# Mutating a minibinder against a Shewanella GCN5-like N-acetyltransferase

The target is a GCN5-like N-acetyltransferase from Shewanella.

Target sequence: MQLVTPTTEHLKQMMTWFNTQHEVFQWAGPHFRYPYDVATFTEDLALQRLASFALVSDKYELLGFGQYYPRLEKCHLGRIVVNPSWRGKGISKTLVELLNACGLKQLCLQQSSLFVLKDNQAAINSYLKLGFVESTYPESIPIDHCLYMIRAAK

Starting binder sequence: SLEEIKEKLKETMRKDLGFSDKAVERVLDARKKEFPDDEEALIESLANLLAQFAYAAKNKKKLAFQ

Here is the predicted structure of the unmutated complex.
Amino acid sequence: MQLVTPTTEHLKQMMTWFNTQHEVFQWAGPHFRYPYDVATFTEDLALQRLASFALVSDKYELLGFGQYYPRLEKCHLGRIVVNPSWRGKGISKTLVELLNACGLKQLCLQQSSLFVLKDNQAAINSYLKLGFVESTYPESIPIDHCLYMIRAAK
Amino acid sequence: SLEEIKEKLKETMRKDLGFSDKAVERVLDARKKEFPDDEEALIESLANLLAQFAYAAKNKKKLAFQ
Repeated sequence: MQLVTPTTEHLKQMMTWFNTQHEVFQWAGPHFRYPYDVATFTEDLALQRLASFALVSDKYELLGFGQYYPRLEKCHLGRIVVNPSWRGKGISKTLVELLNACGLKQLCLQQSSLFVLKDNQAAINSYLKLGFVESTYPESIPIDHCLYMIRAAK
Repeated sequence: SLEEIKEKLKETMRKDLGFSDKAVERVLDARKKEFPDDEEALIESLANLLAQFAYAAKNKKKLAFQ
């Protein structure tokens, strides 16, 4: 498995992974438009401005997607999603570890962070298993009912 | 120039993102260690890093939930 630059074909596949506004909200937050088309999906991902990666198999099958950017001296991970057809196979672990390794190196940072909705227990449990722990956010979290989680670099 | 890019990066990290002086110096030192003998590669690497930090600073509110 490796991270690659997302292609238009990757984006078109990802657009089939969400079936409701709630699913998009859980993945991408309130500022990501739904319903979408290729133009608005690409714009809201900010692919030319945010570090963005597709996770692919050795056969170049699209397994997942994620982004990172600097926040509070940490490599903040966002827009993390695993291809629904590949869930339950430990792919989220590889995706997060590869994004962390790339982002900590590229941003020269020593910790990672993310937000996750409190009602998304499946995602919270996955992040706990990956070594993230809940932490206090120093300001009001921009979205109600959100957890802030951090992990130290290895 | 190298000094111009370093000063812009420091300003963005300190003033716009609120990074400590220690964190700024650690970032600059890490990049210098990565490119000890290739000033052009160092400049290019720091410019790319500045672009990422500047975008995050400018779009802080928009990026708040990701």

Nothing here was measured; every structure and outcome is a computational prediction.

## Trial 1: A23->H, L63->I, F65->Y, Q66->K

Upon mutation of A23->H, L63->I, F65->Y and Q66->K, the complex is predicted to form less readily. In the starting binder, A23 rests against target E73, while L63, F65 and Q66 reach target residues including Y69, I143 and R79, respectively. The variant cannot be placed reliably, and no single mutation can be blamed. The starting sequence remains the working design.

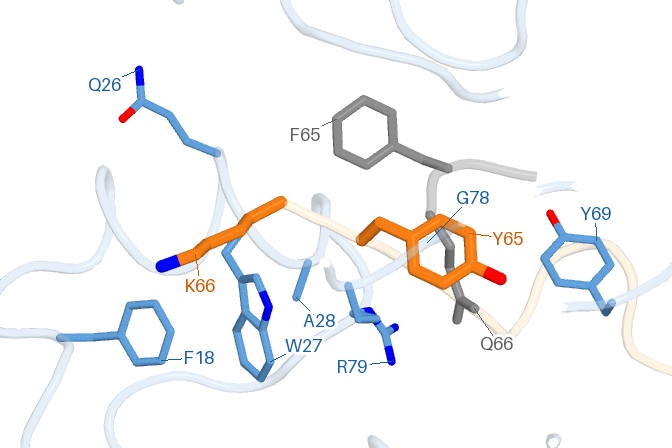
F65->Y and Q66->K laid onto the earlier pose, with old side chains gray, new ones orange, and target residues, including W27, Y69 and R79, blue. Each close-up shows one of several predicted models, with close polar atoms joined by dashes; a bond that most other predictions lack is treated as absent in the text.

## Trial 2: L63->G

Relative to the working design, L63->G makes the predicted interaction weaker. The leucine lies against target L50 and Y69, with a backbone hydrogen bond to the latter. Glycine gives no dependable pose, perhaps because it removes that hydrophobic contact and loosens the end of helix 3. Leucine stays.

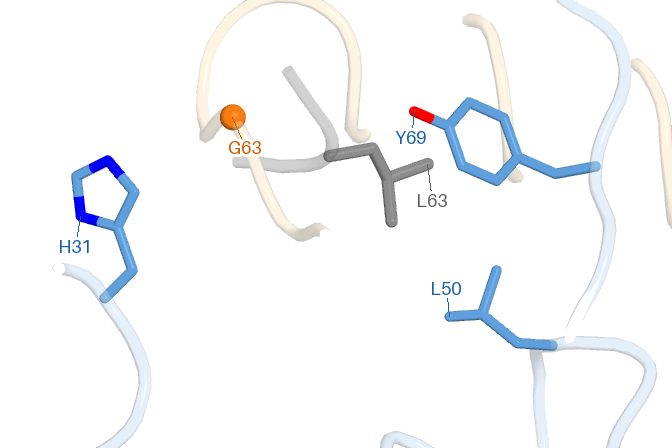
L63->G laid onto the earlier pose, beside target H31, L50 and Y69.

## Trial 3: Y55->G

The model suggests that Y55->G leaves affinity far higher than before. The tyrosine, on helix 3, leans on target R49 and L50, whereas glycine only grazes R49. Binder K58 and N59 now settle against that arginine, although binder A30 and R31 lose their packing with target C108, and binder K60 its hydrogen bond to target R71. The bulky ring may have kept the helix from seating well. Y55->G enters the working design.

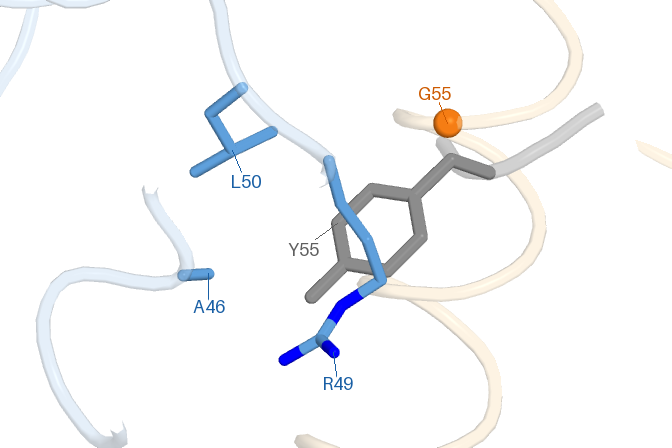
Y55->G with target A46, R49 and L50.

## Trial 4: R31->F, N48->Y, Q52->W, Q66->R

If the binder undergoes R31->F, N48->Y, Q52->W and Q66->R, its complex is expected to form much less readily. Binder R31 hydrogen-bonds to the backbone of target K105 and Q106, and binder Q52 sits against target L107; the other two make only glancing contact. Phenylalanine cannot supply those bonds, and three new aromatics may crowd this target helix, but there is no trustworthy pose to check. All four are dropped.

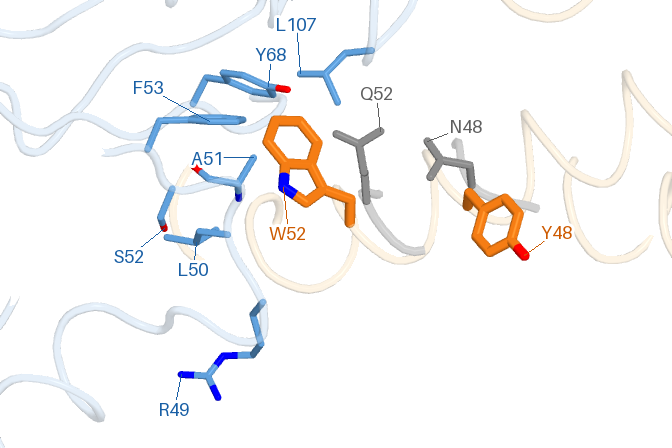
Q52->W and N48->Y laid onto the earlier pose, near target residues including L50, Y68 and L107.

## Trial 5: R26->Y

The R26->Y variant is thought to be far less able to bind. On helix 2, the arginine hydrogen-bonds to target Q110 and to the backbone of target C108. Tyrosine keeps both the bond and the packing with Q110 but misses the backbone. Losing that bond, or the positive charge, plausibly explains the drop, and R26 is retained.

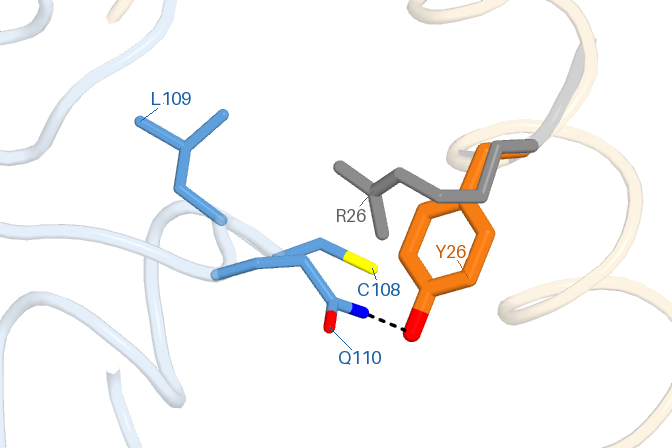
R26->Y beside target C108, L109 and Q110.

## Trial 6: A56->D

If the binder takes on A56->D, its modelled engagement with the target is severely impaired. The alanine methyl sits against target P70, and with aspartate no convincing pose emerges. Burying a carboxylate against a nonpolar proline ring would cost hydration with little in return. Alanine stays.

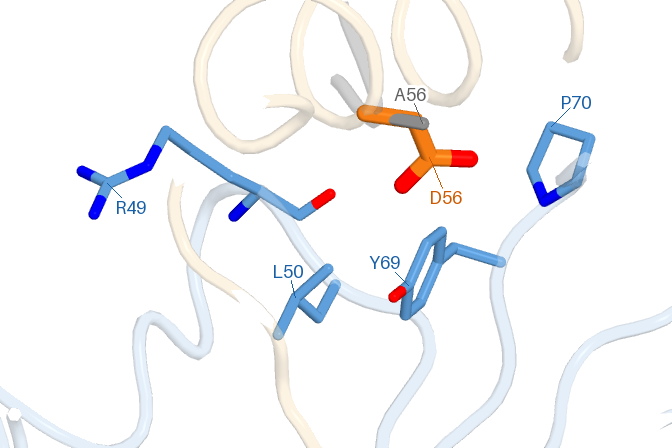
A56->D with target R49, L50, Y69 and P70.

## Trial 7: S20->D

Upon mutation of S20->D, the computed complex forms less readily. This loop serine hydrogen-bonds to target E73 through both backbone and side chain. Aspartate keeps only the backbone bond and brings a negative charge close to the glutamate, so repulsion is a likely cause. Binder F65 also leaves target F115. The mutation is not kept.

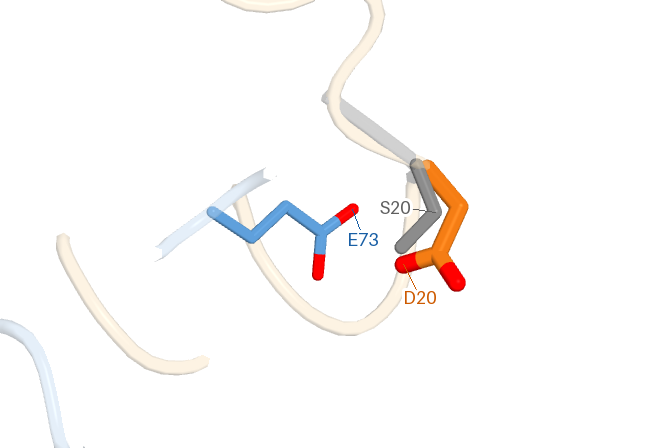
S20->D next to target E73.

## Trial 8: L17->H

Compared with the working design, L17->H makes the modelled interaction much weaker. The leucine, on helix 1, only brushes target P70. Histidine adds a hydrogen bond to that proline's backbone, and binder R31 gains packing with target C108, so the contacts do not explain the loss. Leucine may matter for the binder's own fold, and it is retained.

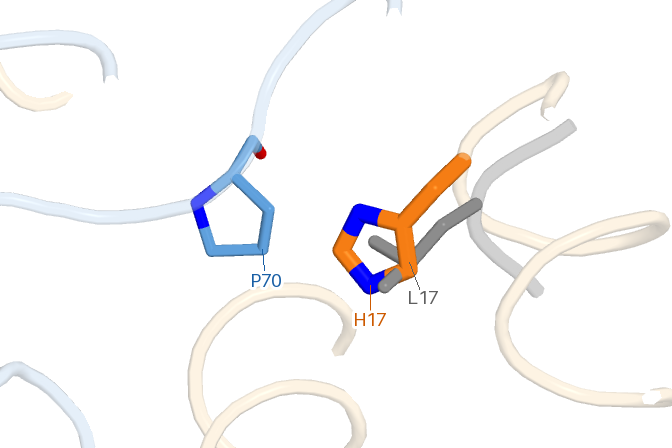
L17->H beside target P70.

## Trial 9: S20->Y, R26->A, G55->E, F65->I

The model suggests that S20->Y, R26->A, G55->E and F65->I together leave affinity far lower. The set removes the side chains that hydrogen-bond to target E73, C108 and Q110, replaces the ring lying on target F115, P142 and I143, and adds a glutamate near target R49. The variant has no reliable placement, and the effects cannot be separated. None carries forward.

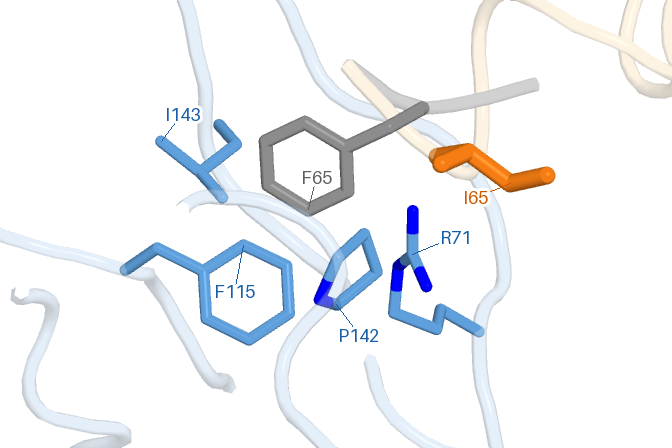
F65->I with target R71, F115, P142 and I143.

## Trial 10: V27->I, A30->K, G55->N, N59->Y

If the binder undergoes V27->I, A30->K, G55->N and N59->Y, its complex is predicted to form about as readily. Binder I27 and K30 both meet target C108, while binder N55 and Y59 add hydrogen bonds to target R49. Possibly offsetting this, binder K58 stops packing against R49 while its positive charge lies nearby. Glycine does not appear essential at position 55, at least in this combination, but the working design is unchanged.

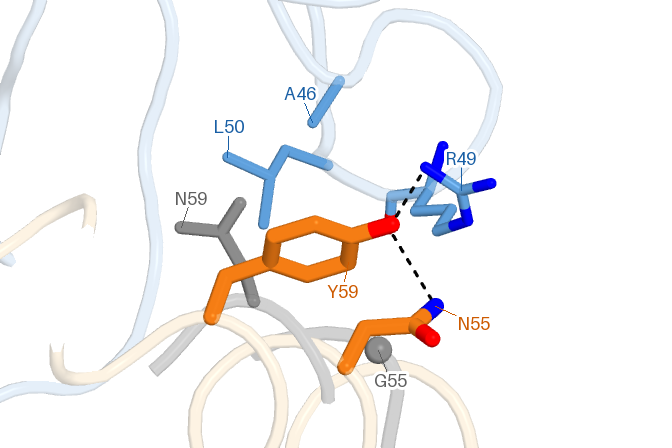
N59->Y and G55->N with target A46, R49 and L50.

## Trial 11: N48->T

The N48->T variant is expected to be about as able to bind as before. The asparagine, on helix 3, only skims target Q106, and threonine makes no consistent target contact. There seems to be little at stake here, and N48 stays.

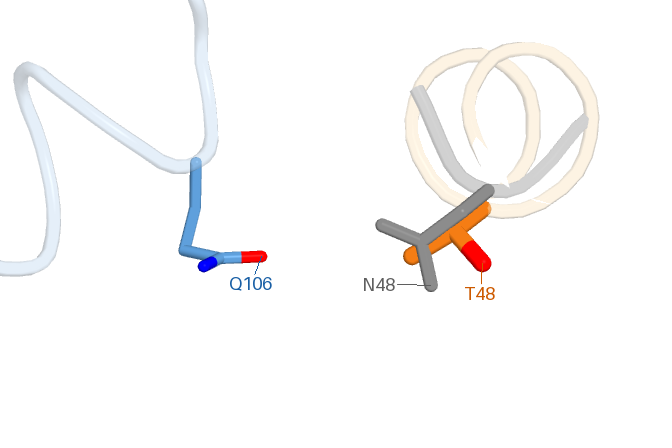
N48->T near target Q106.

## Trial 12: L17->I

If the binder takes on L17->I, its engagement is predicted to be impaired. Either side chain makes only marginal contact with target P70, but other contacts move: binder R26 loses packing with target Q110, while binder R31 and F65 pick up target C108 and P30, respectively. As with histidine, an indirect effect through the binder's fold is plausible. Leucine is kept.

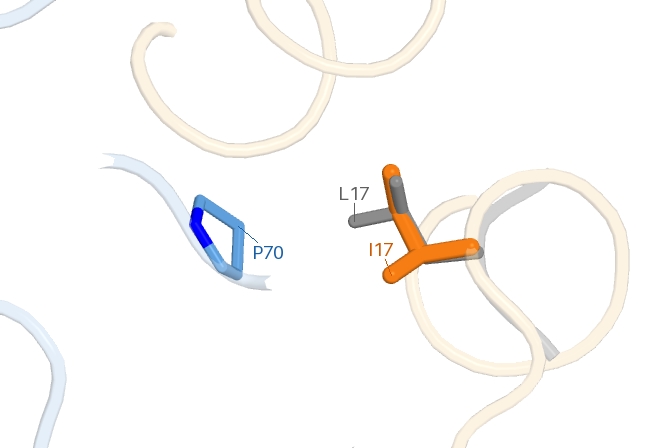
L17->I beside target P70.

## Trial 13: L49->Y, A56->L, K58->H, N59->H

Upon mutation of L49->Y, A56->L, K58->H and N59->H, the modelled complex forms far less readily. All four original residues on helix 3 touch the target: the first at L107, the second at P70 and the last two at R49. No credible pose remains. Together with A56->D, this hints at limited room beside the proline, though any of the four could be responsible. The set is discarded.

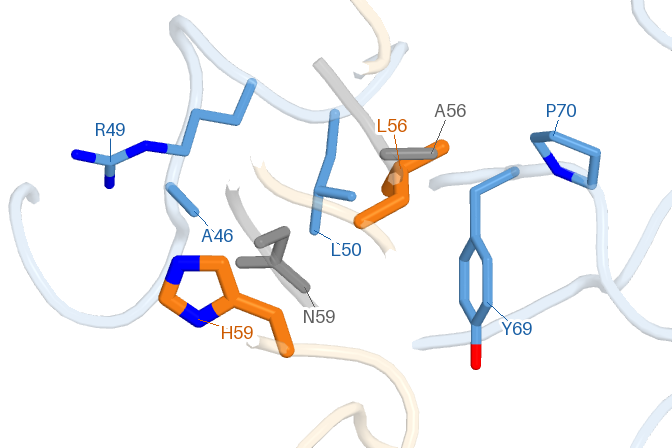
A56->L and N59->H with target residues including R49, L50, Y69 and P70.

## Trial 14: Q66->M

Relative to the working design, Q66->M makes the computed interaction neither appreciably stronger nor weaker. The terminal glutamine hovers near target H76, R79 and F115. Methionine brushes a more hydrophobic patch, including target W27, V116 and I143, without settling into it, and binder F65 loses its packing with target F115. The terminus appears loosely held, and Q66 remains.

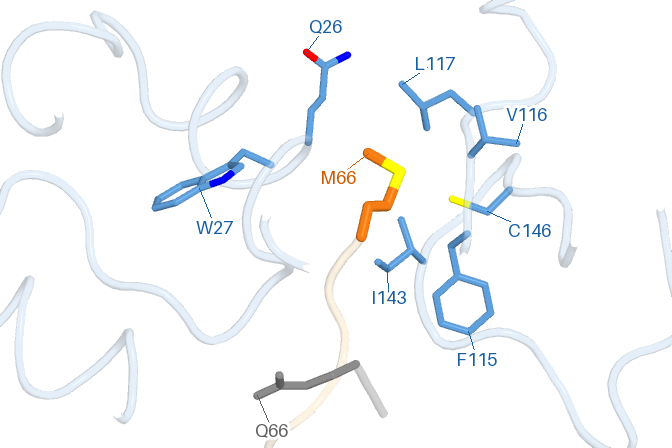
Q66->M, with the old binder laid onto the new pose, among target residues including W27, F115, V116 and I143.

## Trial 15: A23->M, V27->I, F53->Y, K58->E

The model suggests that A23->M, V27->I, F53->Y and K58->E leave affinity higher than before. Binder M23 and I27 keep the contacts with target E73 and C108, using larger side chains. Binder Y53 still covers target P70 and now also lies against target L107, hydrogen-bonding to its backbone. Binder E58 stays against target R49, with an opposite charge replacing a like one.

The new bond and the charge reversal are both attractive explanations, but neither is tested alone. The pose also shifts, and binder F65 leaves target F115 and I143. All four mutations join the working design.

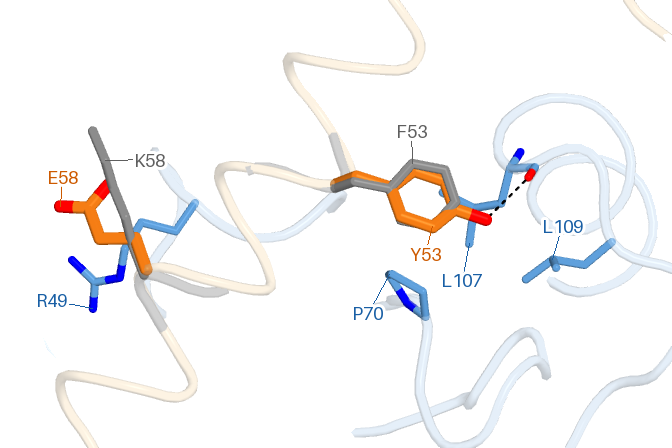
F53->Y and K58->E with target R49, P70, L107 and L109.

## Trial 16: F19->H, R26->E, L49->Y, E58->M

If the binder undergoes F19->H, R26->E, L49->Y and E58->M, its complex is expected to form much less readily. Binder F19 nestles among target P70, E73 and L109, while binder R26, L49 and E58 engage target C108, L107 and R49, respectively. The variant cannot be positioned with confidence. Losing the arginine is a reasonable suspect, given R26->Y, but the other mutations may contribute. None is kept.

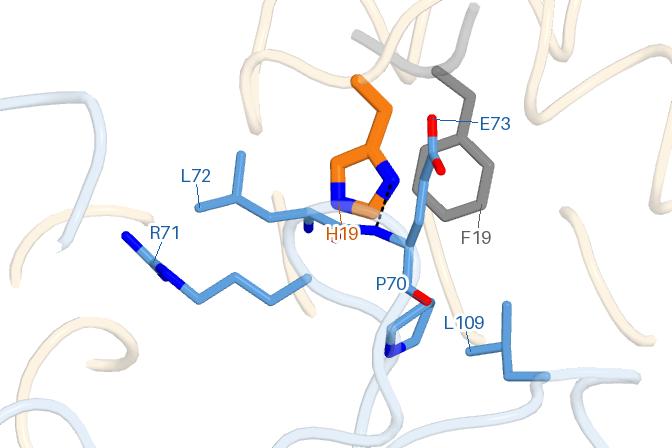
F19->H with target residues including P70, E73 and L109.

## Trial 17: N59->Y

The N59->Y variant is predicted to be about as able to bind as the working design. The asparagine hydrogen-bonds to target R49 and rests against it and target L50. Tyrosine instead spreads over target A46, L50 and Y69 and hydrogen-bonds to target R79. This looks like an even trade, and N59 stays.

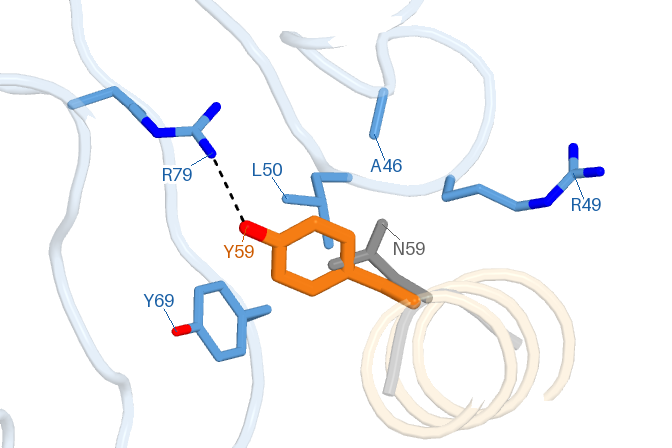
N59->Y with target A46, R49, L50, Y69 and R79.

## The resulting design

The best design is that of trial 15, carrying A23->M, V27->I, F53->Y, Y55->G and K58->E. It is predicted to bind far better than the start, and its interface is modelled with confidence.

Final binder sequence: SLEEIKEKLKETMRKDLGFSDKMVERILDARKKEFPDDEEALIESLANLLAQYAGAAENKKKLAFQ

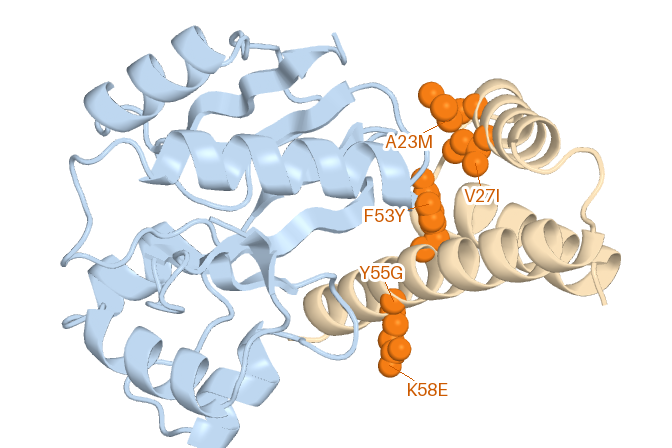
The whole final complex, with the target pale blue, the binder pale orange and side chains that differ from the start as orange spheres.

## What this target wants from a binder

The predictions favor a largely nonpolar center over target P70, L107 and L109, supplied by binder F19, L49, Y53 and a small A56. Hydrogen bonds surround it: binder S20 pairs with target E73, while binder R26, R31, Q52 and Y53 reach the target backbone from K105 to C108. Single mutations support serine at 20, arginine at 26 and alanine at 56, as well as leucine at 17 despite its slight contact.

Near target R49, the favored arrangement has glycine at binder position 55, glutamate at 58 and asparagine or tyrosine at 59. The evidence for binder E58, as for M23, I27 and Y53, comes only from combined mutations. Binder positions 48 and 66 tolerate the single substitutions tried.

The predictions argue against aspartate facing target E73 or P70, tyrosine at binder position 55, and replacing binder L17 or R26. An extra hydrogen bond alone is no assurance of better predicted binding.